Q: The target is a bacterial plasmid stabilization protein, with this sequence: MAQVRITDWCKSQKIPRLPTAMLPGFLKKLELLASDPFYGKPLRRDLARYRSVRLGRYRIVYRYQAETDTVWIVTVGIRKAGSRQDVYRELGRLLGGS

The starting antibody Fv, numbered sequentially along each chain, is: VH: QVQLVQSGAEVKKPGSSVKVSCKASGGSISNLVISWVRQAPGQGLEWMGWIDPSRGETNYAQKFQGRVIITADESSNTAYMELNSLKSEDTAVYYCAKMLQENEYYDYDYLFNAFDIWGQGTMVTVSS VL: DIVLTQTPLSLPVSLGDQASISCRSSQSSSIIQELVYGHWYLQKPGQSPKLLIYKVSNRYSGVPDRFSGSGSGTDFTLKISRVEAEDLGVYFCSQTLGWLSITFGAGTKLELK

The two are predicted to dock like this:
């Protein structure tokens, strides 16, 4: 069983914005990732180190740190291709450092 | 700064309903998360549910799901808790309390936080 | 359901004593530990509860520095370095799991010997 950790940014900025009804499903997905860190699909290009799991119209974005057997939950957000609000576009902007 | 003032004590018969009010001052209720917590005589505290008017959400403890209705009225700056199908074990002091808000701008940190301001309590007695 | 176990349930003291109250959650999952916070309240007879410590170790505004909190969101402790008469009453621990649920311990009565 891998350890599951959640980044401070995700805890403070993203998880509270989930609809209350989705939180039980979110917790179930985190449990699934603890038992199978490779369950999510790998992302591409500048996000290639991350994987994602679907939660309705939301995506849970994480990376697996094999050295410590730890799943890091980095963000959760809406999948809306082409939108500035899209979870993958937002993550790309944050990783750009500006 | 925020103050919460509750309605007066009530005596009710089994099978009836009670609606307790919680009026806010020193701030708008639409900016607060209000929880309801009860305490039976000589007993501990029991969370019943909360309302967050800014998100348009309510959440109820499983024990009270289907029996409790929590509402807020921005025009009167008042939150309400209605408990239906009263039983003698519902005899308790009922408190409203606001969730502590450390960050006023962007974070919903208060959804992981304690209750900093409490109303004075409303005794509800259910007896046949 | 989550159960919070407070220890002790009754704590007789003399004024000036150090006091320690512990709170332990029935939840031990590492995922739950990432999403939970522990809090402490004091209730004096005939009064509403008052917040003392939030998020394990943060003193609420106006709470004297003789009160301190430590531990994790699932196993946390309140210490009073030197008990004063105004500290007597019933202490409740509380745990919040996000916005899903809020649980209270059974209480600890801090009283004079």
């Amino acid at each position: 069983m891998a350890q599951v950790r959640i980044t401070d940014w995700c805890k403070s900025q993203k998880i509270p914005r989930l609809p209350t009804a989705m939180l039980p499903g979110f917790l179930k997905k985190l449990e699934l990732l603890a038992s199978d860190p490779f369950y999510g699909k790998p992302l591409r290009r500048d996000l290639a180190r991350y994987r994602s799991v679907r939660l309705g119209r939301y995506r849970i974005v994480y990376r697996y740190q094999a050295e410590t057997d730890t799943v890091w939950i980095v963000t959760v957000g809406i999948r809306k291709a082409g939108s500035r609000q899209d979870v993958y576009r937002e993550l790309g902007r944050l990783l750009g450092g500006s | 700064q925020v103050q919460l003032v509750q309605s007066g004590a009530e005596v009710k018969k089994p099978g009836s309903s009670v609606k307790v009010s919680c009026k806010a001052s020193g701030g708008s209720i639409s900016n607060l998360v209000i929880s309801w917590v009860r305490q039976a005589p000589g007993q501990g505290l029991e969370w019943m549910g909360w309302i967050d008017p800014s998100r348009g959400e309510t959440n109820y403890a499983q024990k009270f799901q289907g029996r409790v209705i929590i509402t807020a009225d921005e025009s009167s700056n008042t939150a309400y808790m209605e408990l239906n199908s009263l039983k003698s074990e519902d005899t308790a002091v009922y408190y409203c309390a606001k969730m502590l808000q450390e960050n006023e701008y962007y974070d919903y940190d208060y959804l992981f936080n304690a209750f900093d301001i409490w109303g004075q309590g409303t005794m509800v007695t259910v007896s046949s | 359901d989550i159960v919070l176990t407070q220890t002790p349930l009754s704590l007789p003291v003399s004024l000036g004593d150090q006091a320690s109250i512990s709170c332990r959650s029935s939840q031990s999952s590492s995922i739950i530990q990432e999403l939970v916070y522990g809090h402490w309240y004091l209730q004096k007879p005939g009064q509403s509860p008052k917040l003392l410590i939030y998020k394990v170790s943060n003193r609420y505004s106006g709470v004297p520095d003789r009160f301190s909190g430590s531990g994790s969101g699932t196993d946390f402790t309140l210490k009073i370095s030197r008990v004063e008469a105004e500290d007597l009453g019933v202490y409740f621990c509380s745990q919040t799991l996000g916005w899903l649920s809020i649980t209270f311990g059974a209480g600890t009565k801090l009283e004079l010997k």

A: All structures and outcomes here are computed predictions, and real binding may differ.

Q: Would you estimate that light-chain E34R, in CDR-L1, improves, impairs or maintains binding?

A: It is predicted to impair it. The original Glu34 forms salt bridges with the target's Arg5 and Lys11 and hydrogen-bonds to the backbone of Ile6. With arginine, the antibody cannot be placed reliably, probably because a positive charge now faces positive neighbors. The starting design stays.

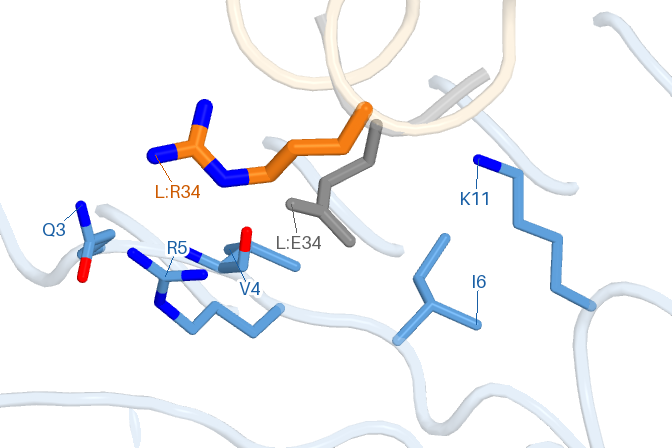
Light-chain E34R near target Arg5, Ile6 and Lys11, with the old side chain gray, the new one orange and target residues blue. Only one of the repeated predictions is pictured each time, with dashes for its possible hydrogen bonds; the description keeps to bonds found in a majority of the models.

Q: Rate light-chain L35F, W99R and I102T together: positive, negative or null for affinity?

A: Positive, by the prediction. In CDR-L1, Leu35 meets only the target's Ile6, while phenylalanine also reaches Phe26, Leu27 and Leu30, a hydrophobic patch suited to a ring. In CDR-L3, Trp99 lies against target Ile15, Pro16, Thr20 and Leu23. Arginine keeps its hydrogen bond to Thr20 and adds bonds to the backbone of Ile15 and Leu18. Position 102 has no lasting contact either way.

Elsewhere, heavy-chain Tyr110 gains contact with target Lys11, Ile15 and Pro16, and light-chain Glu34 loses its backbone hydrogen bonds. No single change can take the credit, and all three carry forward.

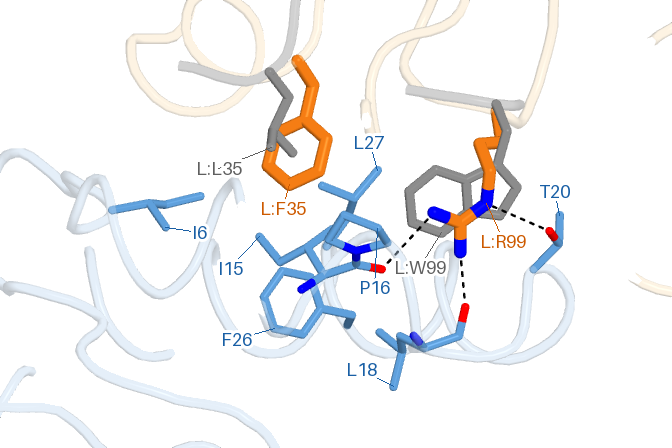
Light-chain W99R and L35F with target Ile6, Ile15, Leu18, Thr20, Phe26 and Leu27.

Q: Would light-chain F35N tighten or loosen the grip on the target?

A: Loosen it greatly, the prediction says. Phe35 covers the target's Ile6, Phe26, Leu27 and Leu30, and with asparagine no dependable arrangement emerges. A small polar amide is presumably a poor cover for that oily surface. Phe35 stays.

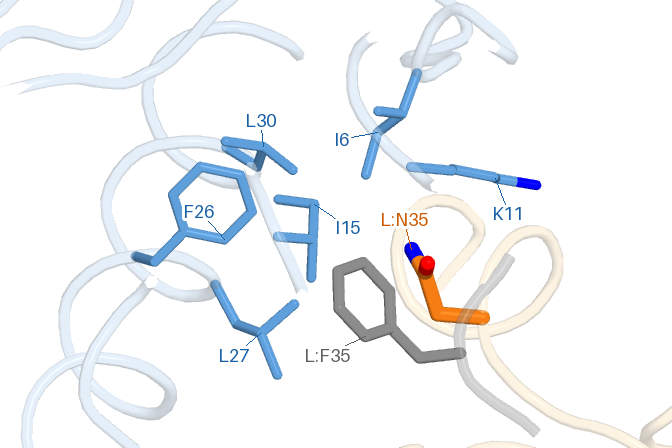
Light-chain F35N with target Ile6, Phe26, Leu27 and Leu30.

Q: Does light-chain R99S improve, impair or maintain binding?

A: It is expected to impair it. Arg99 hydrogen-bonds to the target's Thr20 and the backbone of Ile15 and Leu18, and rests against Pro16 and Leu23. Serine leaves the complex uncertain. It can hydrogen-bond too, but is probably too short to span this site, so Arg99 remains.

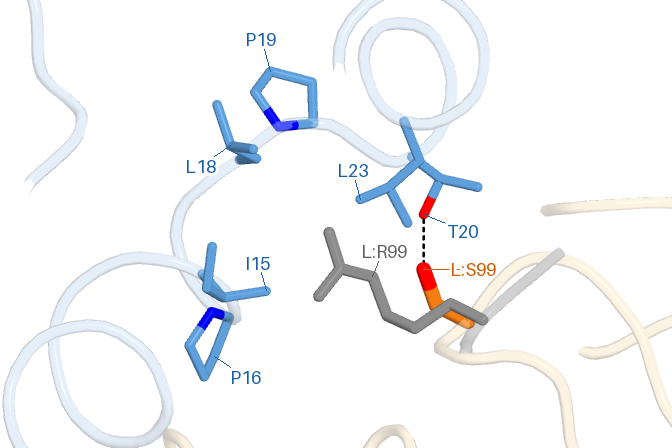
Light-chain R99S with target Ile15, Pro16, Leu18, Thr20 and Leu23.

Q: How does heavy-chain Y108D, in CDR-H3, rate for affinity?

A: Strongly negative, as modelled. Tyr108 only grazes the target's Ser12 and Pro16, yet with aspartate the antibody has no clear position on the target. Such light contacts don't explain so large a drop. The tyrosine is kept.

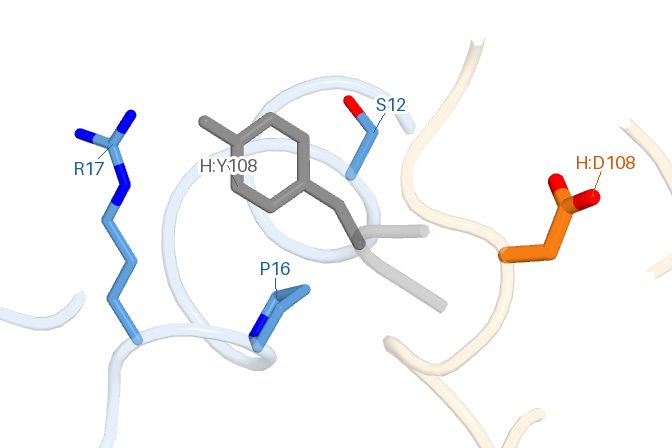
Heavy-chain Y108D, with the variant laid onto the earlier design's pose, near target Ser12, Pro16 and Arg17.

Q: Would heavy-chain R55L, in CDR-H2, make the grip tighter or looser?

A: Looser, in the prediction. Arg55 hydrogen-bonds to the backbone of the target's Pro16, and the leucine variant cannot be positioned with confidence. Leucine's side chain has no hydrogen-bond donor, which may account for the loss. The change is dropped.

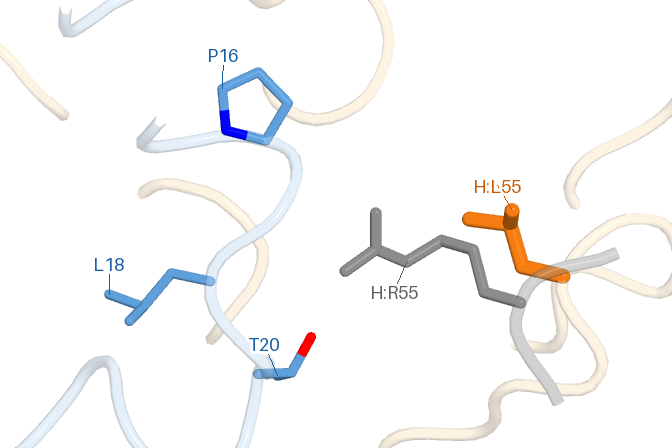
Heavy-chain R55L with target Pro16, Leu18 and Thr20.

Q: What is the estimate for binding with heavy-chain R55Y?

A: A large predicted impairment. Again, Arg55's bond to the target's Pro16 backbone gives way to an unresolved complex. Tyrosine can donate a hydrogen bond, but its rigid, uncharged ring probably cannot present it as arginine's flexible chain does. Arg55 stays.

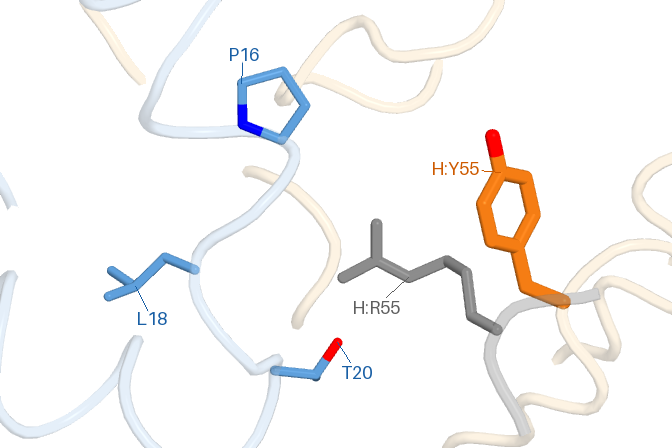
Heavy-chain R55Y with target Pro16, Leu18 and Thr20.

Q: Is light-chain G98Y, in CDR-L3, positive, negative or null for affinity?

A: Positive, according to the model. Gly98 has no side chain and no regular contact, whereas tyrosine settles against the target's Ile15 and Leu23. Covering these nonpolar residues seems to outweigh heavy-chain Tyr110 losing touch with target Lys11, Ile15 and Pro16. Tyr98 joins the best design so far.

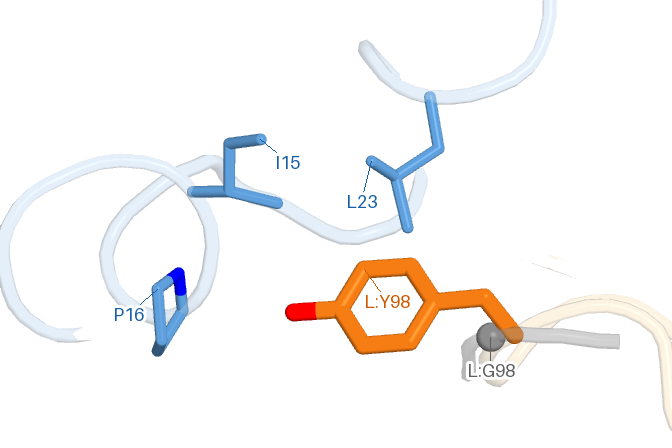
Light-chain G98Y with target Ile15, Pro16 and Leu23.

Q: Would heavy-chain S54V, in CDR-H2, tighten or loosen the hold?

A: It is predicted to tighten it. Neither serine nor valine makes consistent contact with the target. Elsewhere, heavy-chain Tyr108 gains contact with target Ile15, and light-chain Phe35 with Leu30. The effect may be indirect, though the contacts don't show how it arises. Val54 carries forward.

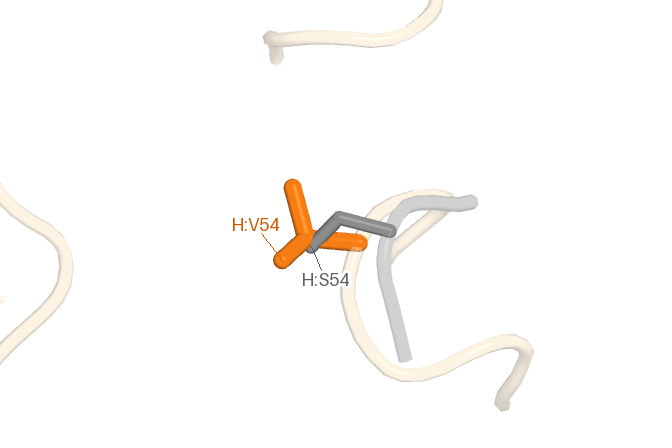
Heavy-chain S54V, with no target residue close enough to be drawn.

Q: Do heavy-chain R55K and N59E, together with light-chain I31R, improve, impair or maintain binding?

A: They sharply impair predicted binding. Lys55 merely brushes the target's Pro16, without arginine's backbone bond, and position 59 only skims Thr20 before and after. In CDR-L1, Ile31 lies against target Val4, Leu30 and Glu31; arginine gains a salt bridge to Glu31 but gives up Val4 and Leu30.

Heavy-chain Glu57 also loses its bond to the target's Thr20 backbone, and light-chain Phe35 slips off Leu30. The new salt bridge apparently cannot offset all this, but the blame can't be assigned to one change. None is kept.

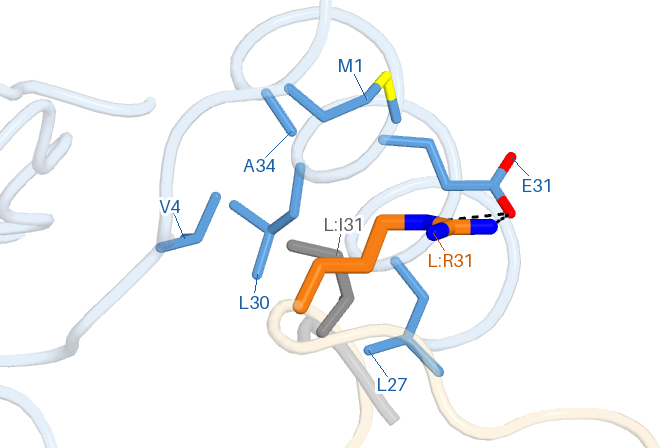
Light-chain I31R with target Val4, Leu27, Leu30 and Glu31.

Q: How would you rate light-chain L100H, in CDR-L3, for affinity?

A: Negative, as computed. Leu100 sits against the target's Leu23 and Pro24, while histidine shifts to Thr20 and Pro24. Light-chain Arg99 gains a bond to the target's Pro16 backbone, but heavy-chain Glu57 loses its bond to the Thr20 backbone and light-chain Phe35 leaves Leu30. A flat, polar ring probably fits this spot less well than branched leucine, which stays.

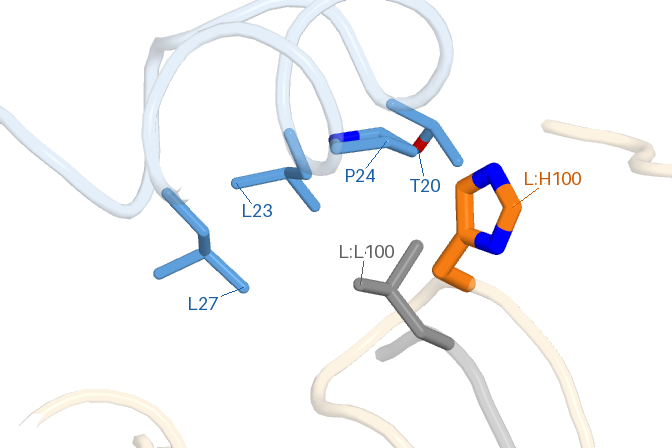
Light-chain L100H with target Thr20, Leu23 and Pro24.

Q: Would heavy-chain Y105G, in CDR-H3, tighten or loosen the grip?

A: Likely neither; predicted binding is about the same. Neither tyrosine nor glycine engages the target in a sustained way, so removing the ring seems to cost little. The best design so far keeps Tyr105.

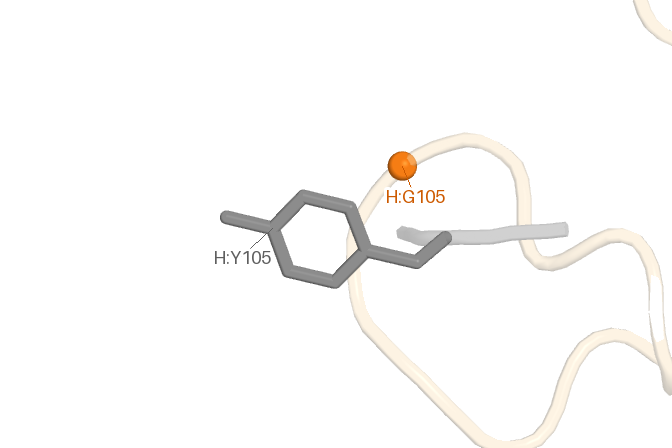
Heavy-chain Y105G, with the old binder laid onto the new pose and no target residue near enough to draw.

Q: Does light-chain E34L improve, impair or maintain binding?

A: It is predicted to improve it greatly. Glu34 forms salt bridges with the target's Arg5 and Lys11, and leucine trades them for nonpolar contact with Val4, on a strand. Salt bridges can be worth little once the cost of pulling charges from water is paid, so extending the hydrophobic contact beside light-chain Phe35 may bring more. Arginine here was presumably hurt by its own charge. Leu34 carries forward.

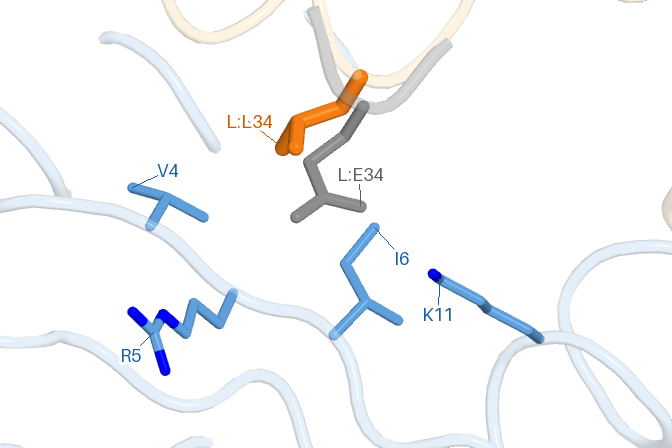
Light-chain E34L with target Val4, Arg5, Ile6 and Lys11.

Q: Rate light-chain I31N for affinity.

A: Strongly negative, in the model. Ile31 nestles among the target's Val4, Leu27, Leu30 and Glu31. Asparagine keeps Val4 and adds a hydrogen bond to Glu31, but loses the leucines. As with the earlier variant carrying arginine here, a polar link to Glu31 seems a poor exchange for hydrophobic contact. Ile31 stays.

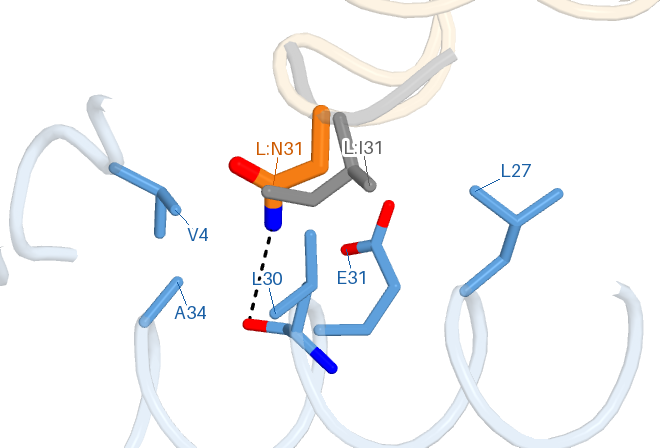
Light-chain I31N with target Val4, Leu27, Leu30 and Glu31.

Q: On the best design so far, would heavy-chain Y108D tighten or loosen the grip?

A: Loosen it, as predicted here. Tyr108 now leans on the target's Lys11 and Ile15, while aspartate holds no contact, not even with the lysine. Heavy-chain Arg55 also loses a bond to the target's Leu18 backbone, and light-chain Phe35 loses Phe26. The ring may help steady the wider interface, which would fit the earlier result too. It is retained.

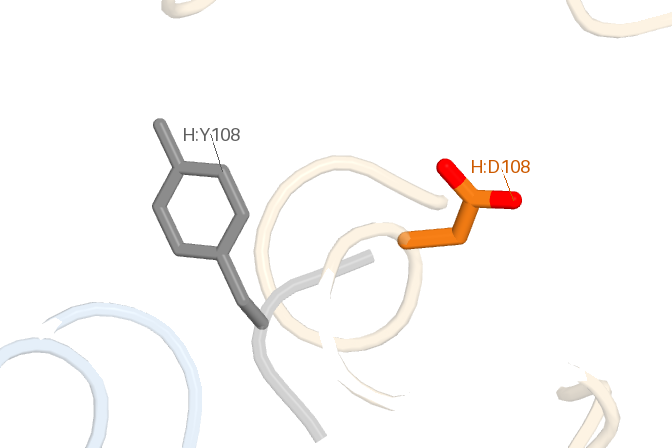
Heavy-chain Y108D, with the old binder laid onto the new pose and no target residue within drawing range.

Q: What is the estimate for heavy-chain Y108D combined with light-chain F35I and L100Y?

A: Predicted binding is badly impaired, and no trustworthy complex emerges. The changes replace Tyr108 against the target's Lys11 and Ile15, Phe35 against Ile6, Phe26, Leu27 and Leu30, and Leu100 against Leu23 and Pro24. Y108D is unfavorable alone, but the share of the other two cannot be separated. All are dropped.

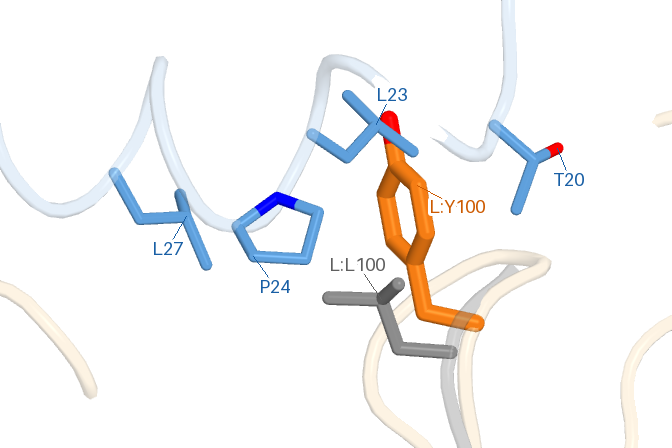
Light-chain L100Y, with the variant laid onto the earlier design's pose, near target Thr20, Leu23 and Pro24.

Q: Is light-chain L100F positive, negative or null for affinity?

A: Strongly negative, by the prediction. Phenylalanine keeps leucine's contacts with the target's Leu23 and Pro24 and adds Thr20, so the contacts alone don't explain the drop. Since histidine also fares worse, a ring may be the wrong shape here even when it is hydrophobic. Leu100 stays.

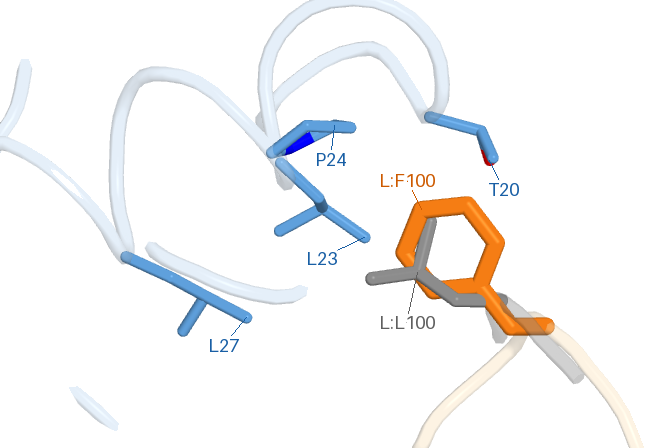
Light-chain L100F with target Thr20, Leu23, Pro24 and Leu27.

Q: Which design is best overall?

A: The one with heavy-chain S54V and light-chain E34L, L35F, G98Y, W99R and I102T. It is predicted to bind far better than the start, with a confidently modelled interface. Its sequence is: VH: QVQLVQSGAEVKKPGSSVKVSCKASGGSISNLVISWVRQAPGQGLEWMGWIDPVRGETNYAQKFQGRVIITADESSNTAYMELNSLKSEDTAVYYCAKMLQENEYYDYDYLFNAFDIWGQGTMVTVSS VL: DIVLTQTPLSLPVSLGDQASISCRSSQSSSIIQLFVYGHWYLQKPGQSPKLLIYKVSNRYSGVPDRFSGSGSGTDFTLKISRVEAEDLGVYFCSQTLYRLSTTFGAGTKLELK

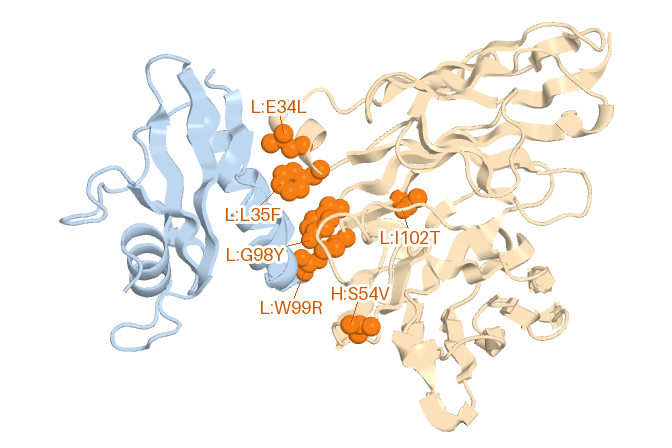
The whole final complex, with the target pale blue, the binder pale orange and side chains that differ from the start as orange spheres.

Q: What does this target want from a binder?

A: The predictions favor hydrophobic cover for the target's Val4, Ile6, Phe26, Leu27 and Leu30, supplied by light-chain Ile31, Leu34 and the aromatic Phe35. They favor rings against target Ile15, from light-chain Tyr98 and heavy-chain Tyr108, and a branched aliphatic side chain, light-chain Leu100, against target Leu23 and Pro24.

The target backbone at Ile15, Pro16 and Leu18 appears to suit long hydrogen-bond donors, light-chain Arg99 and heavy-chain Arg55. Heavy-chain Tyr106 also bonds to the target's Pro16 backbone and heavy-chain Glu57 to its Thr20, though neither is varied. Heavy-chain Val54 is favored without direct contact.

The predictions argue against polar or charged replacements at light-chain 31, 34 and 35, rings at light-chain 100, aspartate at heavy-chain 108, and shortening or removing either key arginine. Above all, they disfavor giving up hydrophobic contact for a salt bridge or hydrogen bond at the edge of the patch.